Fitting a helical minibinder to a polymerase beta nucleotidyltransferase domain

The site posed a problem of mixed chemistry: a largely helical surface with phenylalanines and leucines lying among charged side chains. A binder had to cover the oily parts without burying charges unpaired. The target was a polymerase beta nucleotidyltransferase domain-containing protein from Planctomycetota, possibly just one domain of it. All structures and binding effects here were computed and would need experimental confirmation.

Target sequence: MKFKIAKLSESINRECPEVVFAILHGSAQNGIVKEGSDIDIAIYVNEKASLELYQRIYGIVSSVAGDCEPDIGILNNTEPVYRFETLKGKLLFSRDREKFLDFFSITCREYENQIADYERQHKYRLEAKNLN

Starting binder, 88 residues: MSERDREIIERIEALVDYALAAMMELADSSDEEAIEILEDVVERLEDILEELLEEAEGISPEDKDFYVRLVEAVLDRVRQRLRRMRRQ

Backbone model:
């Protein structure tokens, strides 16, 4: 199934003002959805995402890509590894470039801190085992 | 904005994506090959940043600022990763 990424971007931007920026990630980044796959969309919101917002995005995806289903992630509260993985996706739009740049910078830093903490804890566990 | 200006932006985006993927893929590696890959990433990011600032005259100051800051955020993280790897 092919879909127009620009149409998806324009529709979310127009119809979802609570979305500050949106990222298309995962396998559908090239505008092609394989049978049985979702369209992965990560959003950063300026207010709590309501059920109505999700339904609005579902309707947009149905209009743009037919029977494909979105997998919608909220970036405001997710863990650093997930957020970092979404940065490899395609930025659809941002209403506030400063917020996106802050998000990008903070996410990269938190990801690196988490990797460094994992390595330190791994060394600590090895040292504890050696104290028998 | 010219076709060359678009190509510079597309190369920045691809190189940023490559850098992020390399950081994930090499997360638990400290061997010489991993260091060389990330050093090459730094060099490429520095080169494309220079090209953006000197050769992309059709790109607005606002768009240049955005891409400069994006590249710098990635550079900061890759350089920090390299400092950690070299201590192991």
């Amino acid at each position: 199934m092919k879909f127009k990424i620009a149409k998806l971007s324009e529709s979310i931007n127009r119809e979802c003002p609570e979305v500050v920026f949106a990222i298309l990630h995962g396998s559908a980044q090239n505008g092609i959805v394989k049978e049985g796959s979702d369209i992965d969309i990560a959003i950063y919101v300026n207010e709590k995402a309501s059920l109505e917002l999700y339904q609005r995005i579902y309707g947009i995806v149905s209009s743009v890509a037919g029977d494909c289903e979105p997998d919608i992630g909220i970036l405001n509260n997710t863990e650093p590894v997930y957020r970092f993985e979404t940065l490899k996706g395609k930025l659809l739009f941002s209403r506030d470039r400063e917020k996106f740049l802050d998000f990008f910078s903070i996410t990269c830093r938190e990801y690196e801190n988490q990797i460094a903490d994992y390595e330190r804890q791994h060394k600590y566990r090895l040292e504890a085992k050696n104290l028998n | 904005m010219s076709e060359r200006d678009r190509e510079i932006i597309e190369r920045i985006e691809a190189l940023v994506d490559y850098a992020l993927a390399a950081m994930m893929e090499l997360a638990d590696s400290s061997d010489e090959e991993a260091i060389e890959i990330l050093e090459d990433v730094v060099e490429r990011l520095e080169d494309i940043l220079e090209e953006l600032l000197e050769e992309a005259e059709g790109i607005s100051p606002e768009d240049k600022d955005f891409y400069v800051r994006l590249v710098e955020a990635v550079l900061d993280r890759v350089r920090q990763r390299l400092r950690r790897m070299r201590r192991q």

The binder presented its first and third helices to the target. Each mutant was made from the incumbent, the best design up to that point, and compared with it.

What Leu20Val with Asp63Pro did to predicted binding was to reduce it sharply. The binder's Leu20 had nestled among target Phe84, Leu87, Lys88 and Phe104, and its Asp63 had formed a salt bridge with target Arg97. The mutant could not be placed reliably. Valine's shorter reach, proline's lack of charge or its strain on a helix could each have contributed.

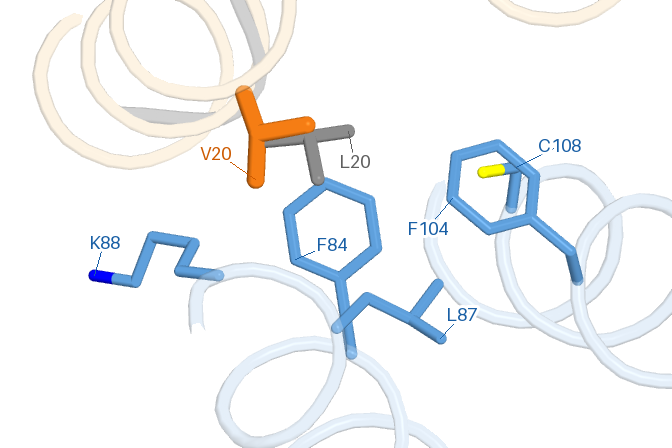
Leu20Val laid onto the earlier pose near target Phe84, Leu87, Lys88 and Phe104, with the old side chain gray, the new one orange and target residues blue. Dashes in these pictures mark polar contacts in a single prediction; the description keeps to bonds found in a majority of the models.

The mutant carrying Phe66Leu and Arg69Lys suffered a large loss of predicted affinity. The binder's Phe66 had lain against target Arg97, Phe100 and Leu101, while its Arg69 paired with target Glu98. The mutant docked differently, with Leu66 in the patch around target Phe84 and Lys69 hydrogen bonding to the backbone of target Leu87 and Gly89. These conservative changes apparently failed to hold the original arrangement.

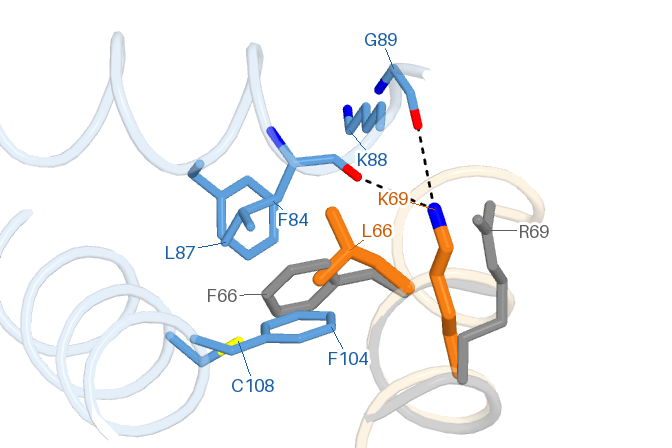
Phe66Leu and Arg69Lys near target Phe84, Leu87, Lys88 and Gly89, with the old binder laid onto the new pose.

Next, Phe66Ser and Arg69Leu were examined, and predicted binding was diminished. The binder shifted: its Ser66 hydrogen bonded to the backbone of target Leu91 and Leu92, and its Leu69 took over the former partners of Phe66. New salt bridges formed elsewhere, but binder Met23 left target Phe84. Leucine may have partly stood in for the missing ring, at the expense of the first helix.

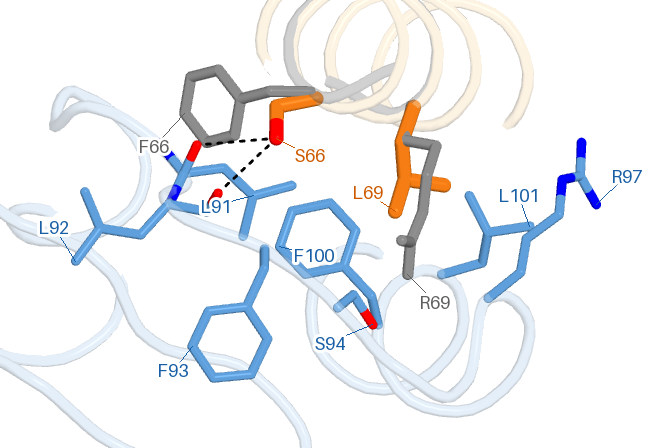
Phe66Ser and Arg69Leu near target Leu91, Leu92, Arg97, Phe100 and Leu101, with the old binder laid onto the new pose.

For this binder, Leu20Phe with Arg81Leu greatly hindered predicted binding, and no dependable pose emerged. A rigid ring may have crowded the space that binder Leu20 filled. Leucine also could not reproduce the salt bridge from binder Arg81 to target Glu112.

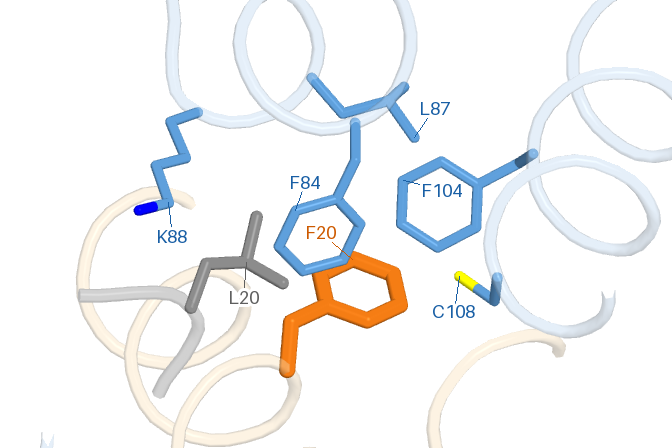
Leu20Phe beside target Phe84, Leu87, Lys88 and Phe104.

The effect of Met24Ile with Arg81Ile was to reduce predicted binding. The binder's flexible Met24 had spanned target Phe84, Glu85 and Lys88, whereas the branched isoleucine met Phe84 and Tyr111. Binder Ile81 still touched target Glu112 but could not pair with its charge. Binder Arg77 took up that pairing, though close to the like charge of target Arg109, so it was probably an imperfect substitute.

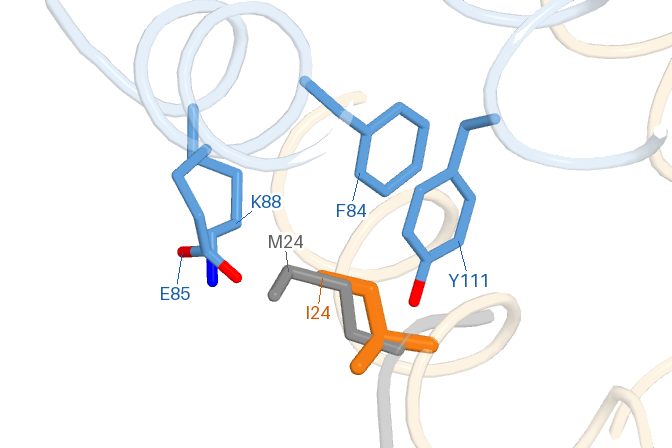
Met24Ile among target Phe84, Glu85, Lys88 and Tyr111.

Combining Glu62Tyr with Arg84Val gave a large predicted affinity loss. Binder Tyr62 made closer contact with target Arg97 than the glutamate had. However, binder Arg84 had bridged target Glu112 and Glu119, and valine made no lasting contact. Removing a long cation from this acidic patch was the likelier cost.

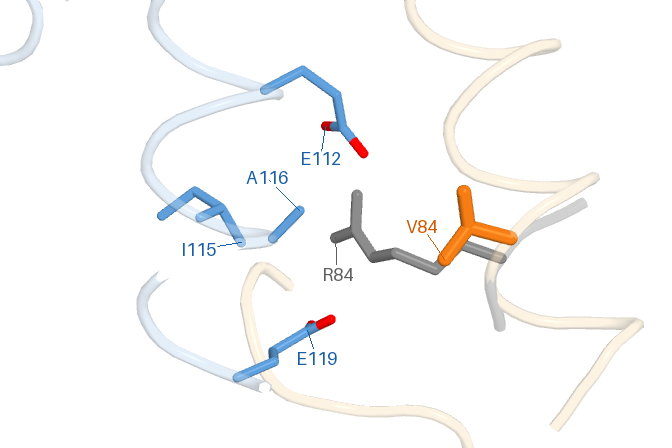
Arg84Val near target Glu112, Ala116 and Glu119.

When Ala21Ser and Leu70Ile were examined, predicted binding was enhanced. Binder Ile70 kept the leucine's contacts with target Leu101 and Phe104 and also reached Phe100, while binder Ser21, like the alanine, only grazed target Lys88. Isoleucine's shape may have suited this hydrophobic patch, but contacts elsewhere came and went, and neither change was tested alone. Both were carried forward in the new incumbent.

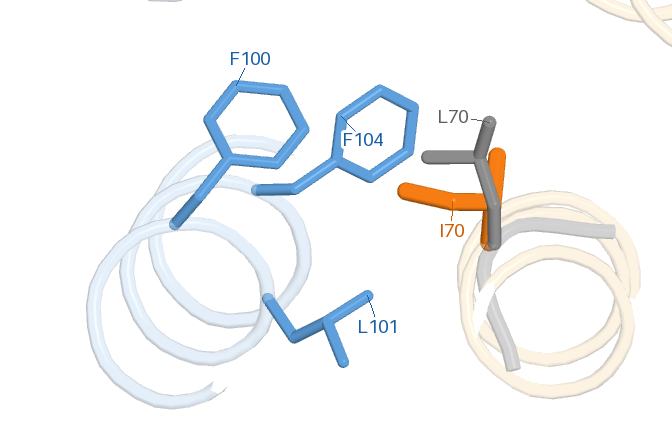
Leu70Ile beside target Phe100, Leu101 and Phe104.

Val16Leu with Arg81Gly strongly hindered predicted binding. Binder Val16 had only brushed target Phe104, and leucine made no persistent contact. Glycine at binder position 81 gave up the salt bridge to target Glu112, and neighbouring contacts also disappeared. Its poor helix-forming tendency may have added to the damage.

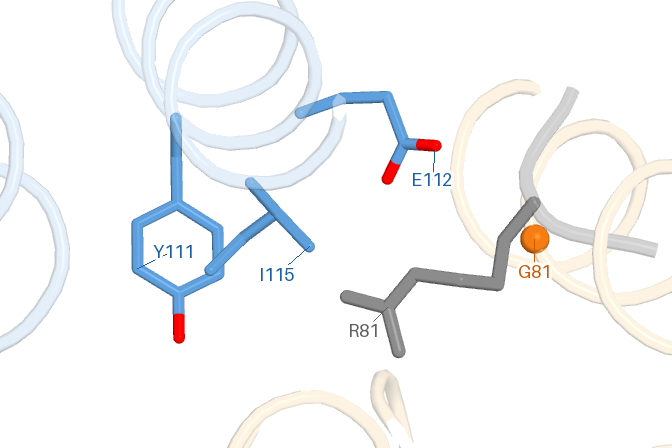
Arg81Gly near target Tyr111, Glu112 and Ile115.

What Met23Phe with Arg81Lys did was to lower predicted binding greatly. Binder Phe23 extended the methionine's contact with target Phe84 to Tyr111 and Glu112, but binder Lys81 lost hold of Glu112 despite keeping a positive charge. Either arginine's longer reach and forked head mattered, or the new ring displaced its neighbours.

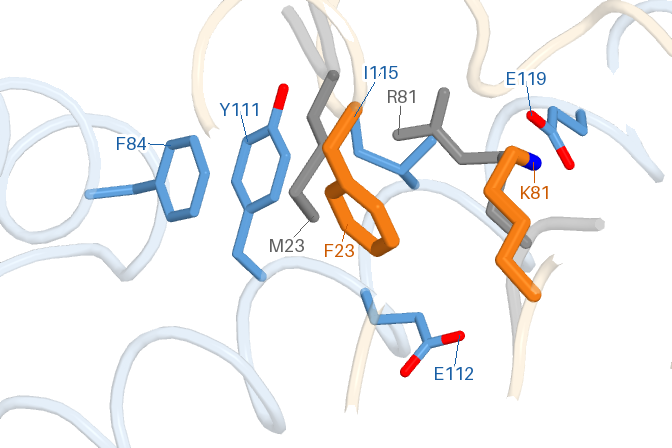
Met23Phe and Arg81Lys near target Phe84, Tyr111 and Glu112.

The mutant with Arg84Tyr and Gln88Ser showed a loss of predicted affinity. Binder Tyr84 merely skimmed target Glu119, in place of the arginine's salt bridges to Glu112 and Glu119. Binder Ser88 lost the glutamine's faint contact with that same Glu119. As with valine, a neutral residue at binder position 84 seemed a poor match for the acids.

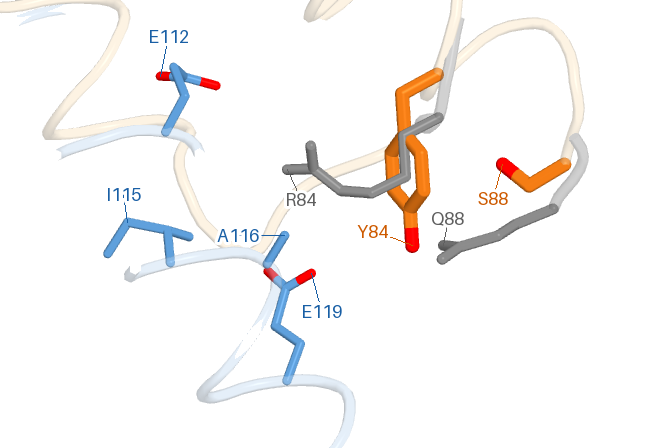
Arg84Tyr and Gln88Ser near target Glu112, Ala116 and Glu119.

Met23Leu and Arg81Gly were then examined, and predicted binding was greatly diminished. Binder Leu23 scarcely reached target Phe84, where methionine had rested, and binder Gly81 offered nothing to target Glu112. A hydrophobic contact and a charge pair had thus suffered together.

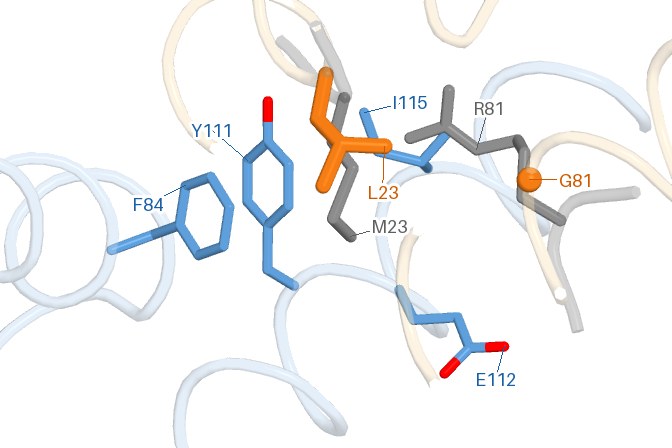
Met23Leu and Arg81Gly near target Phe84 and Glu112.

For the same incumbent, Met23Leu with Arg81Ile hindered predicted binding. In a shifted pose, binder Leu23 retained the contact with target Phe84, while binder Ile81 lost target Glu112. The setback was smaller than in the preceding mutant, which differed only at position 81. Isoleucine perhaps supported the helix better than glycine did.

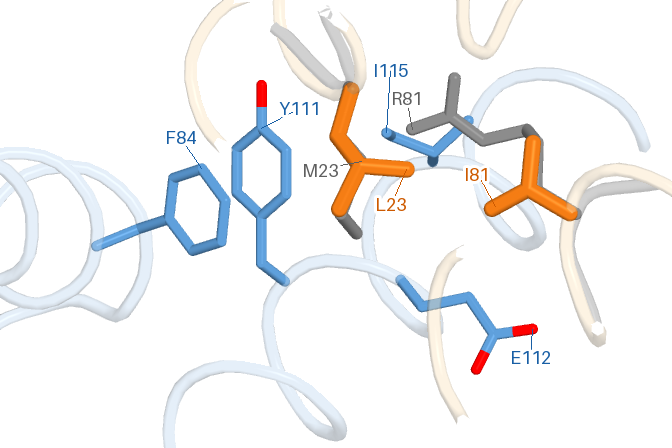
Met23Leu and Arg81Ile near target Phe84, Glu112 and Ile115.

The effect of Asp63Asn with Arg77Val was to improve predicted binding. Binder Asn63 exchanged a salt bridge with target Arg97 for a hydrogen bond. Binder Val77 kept the arginine's contacts with target Cys108 and Glu112 but no longer touched Arg109, plausibly relieving repulsion between positive charges. Binder Ser21 also gained a hydrogen bond to target Lys88. The credit could not be divided, and both changes entered the incumbent.

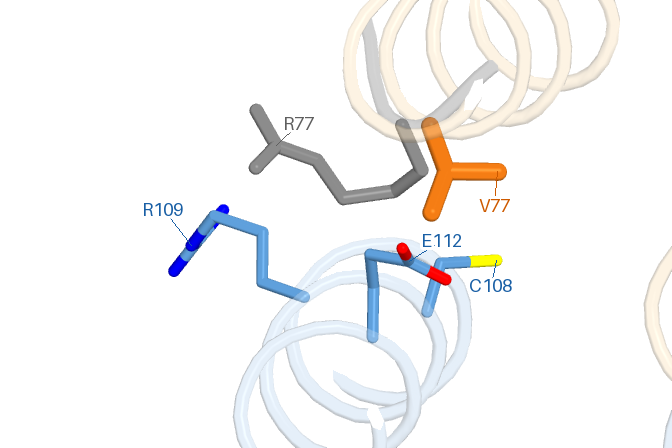
Arg77Val beside target Cys108, Arg109 and Glu112.

Arg69Ser with Ile70Met left predicted affinity roughly at parity. Binder Ser69 still touched target Leu101 but lost the salt bridge to Glu98, and binder Met70 kept Phe104 while leaving Leu101. Binder Asp65 no longer sat close to the like charge of target Glu98, which may have offset these losses. The incumbent stayed.

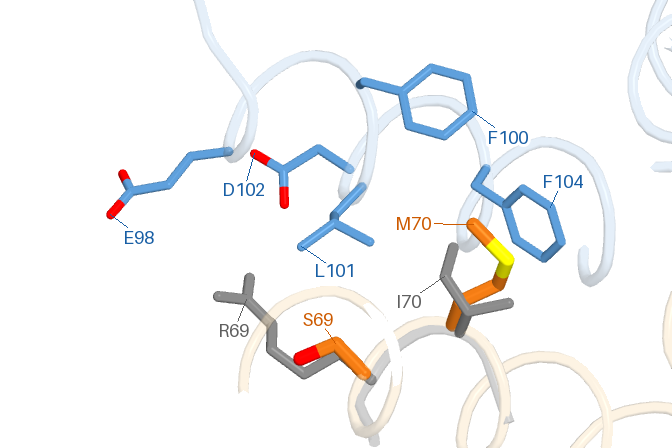
Arg69Ser and Ile70Met near target Glu98, Leu101 and Phe104.

When Ser21Ala and Val77Met were examined, predicted binding was essentially unaffected. Binder Ala21 gave up the hydrogen bond to target Lys88, while binder Met77 added target Phe84 to the valine's partners, Cys108 and Glu112. The effects were either small or cancelled each other, and neither change was kept.

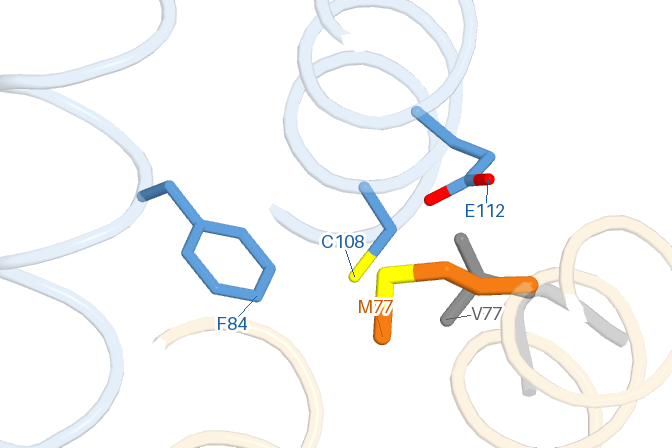
Val77Met among target Phe84, Cys108 and Glu112.

Leu20Phe with Arg81Phe severely hindered predicted binding. Binder Phe20 left target Phe84 and Lys88 for Cys108 and Tyr111, and the binder's Met23 and Met24 also came off Phe84. Binder Phe81 traded the salt bridge to target Glu112 for contact with Ile115. The bulky rings seemed to pull the binder away from its usual partners.

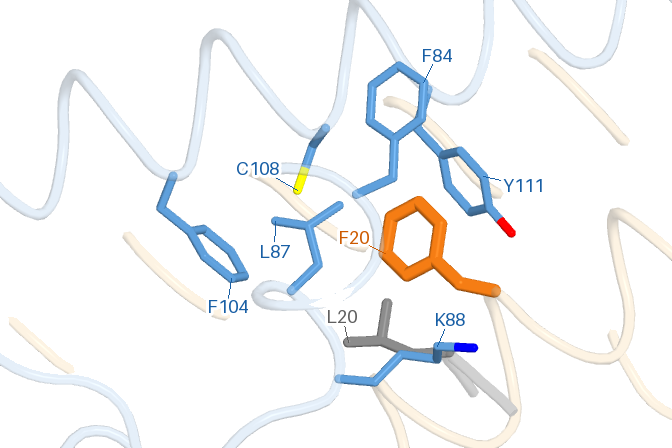
Leu20Phe near target Phe84, Leu87, Cys108 and Tyr111.

What Glu62Tyr with Arg81Tyr did to predicted binding was to reduce it. In this incumbent, binder Glu62 formed a salt bridge with target Arg97; tyrosine kept the packing and backbone hydrogen bond but not the charge pair. Binder Tyr81 only grazed target Glu112 and Ile115. Aromatic surface apparently did not repay the lost salt bridges.

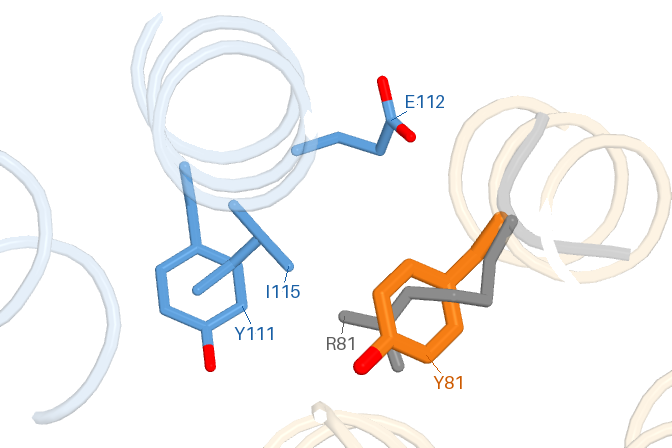
Arg81Tyr near target Glu112 and Ile115.

The pairing of Arg69Ser and Arg81Leu produced a predicted affinity loss. Binder Ser69 again gave up the salt bridge to target Glu98, and binder Leu81 kept only a glancing contact with target Glu112. Since Arg69Ser had been tolerated alongside Ile70Met, the loss of Arg81 was the more probable cause.

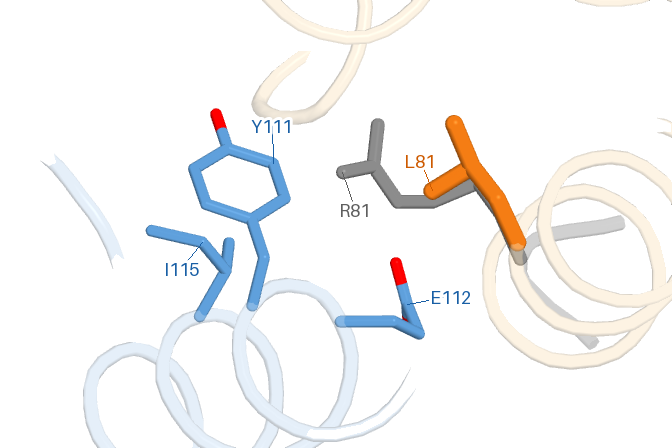
Arg81Leu near target Tyr111, Glu112 and Ile115.

The best design overall carried Ala21Ser, Asp63Asn, Leu70Ile and Arg77Val. It was predicted to bind better than the start, with a confidently modelled interface.

Final binder: MSERDREIIERIEALVDYALSAMMELADSSDEEAIEILEDVVERLEDILEELLEEAEGISPENKDFYVRIVEAVLDVVRQRLRRMRRQ

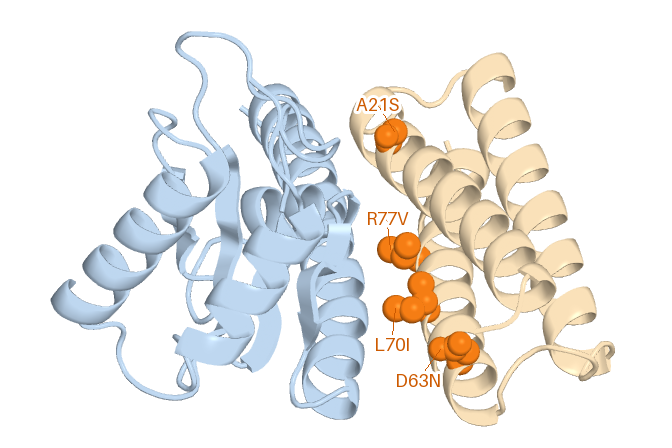
The whole final complex, with the target pale blue, the binder pale orange and side chains that differ from the start as orange spheres.

Since every change came with a partner, the lessons for single positions remained inferences. The predictions favored a hydrophobic centre: binder Leu20, Met23 and Met24 around target Phe84, Phe66 against target Phe100 and Leu101, and isoleucine or methionine at 70 against target Phe104. At binder position 77, beside target Cys108, they favored an uncharged valine or methionine.

Around that centre, the predictions favored binder Arg81 and Arg84 facing target Glu112 and Glu119, with Glu62 and Asn63 meeting target Arg97. Every mutant that replaced either arginine fared worse, even with lysine at 81, whereas binder Arg69 and Ser21 appeared more negotiable. The changes to avoid, by these predictions, were removing Arg81 or Arg84, putting glycine or proline in the third helix, shrinking Phe66, and making Leu20 either smaller or aromatic.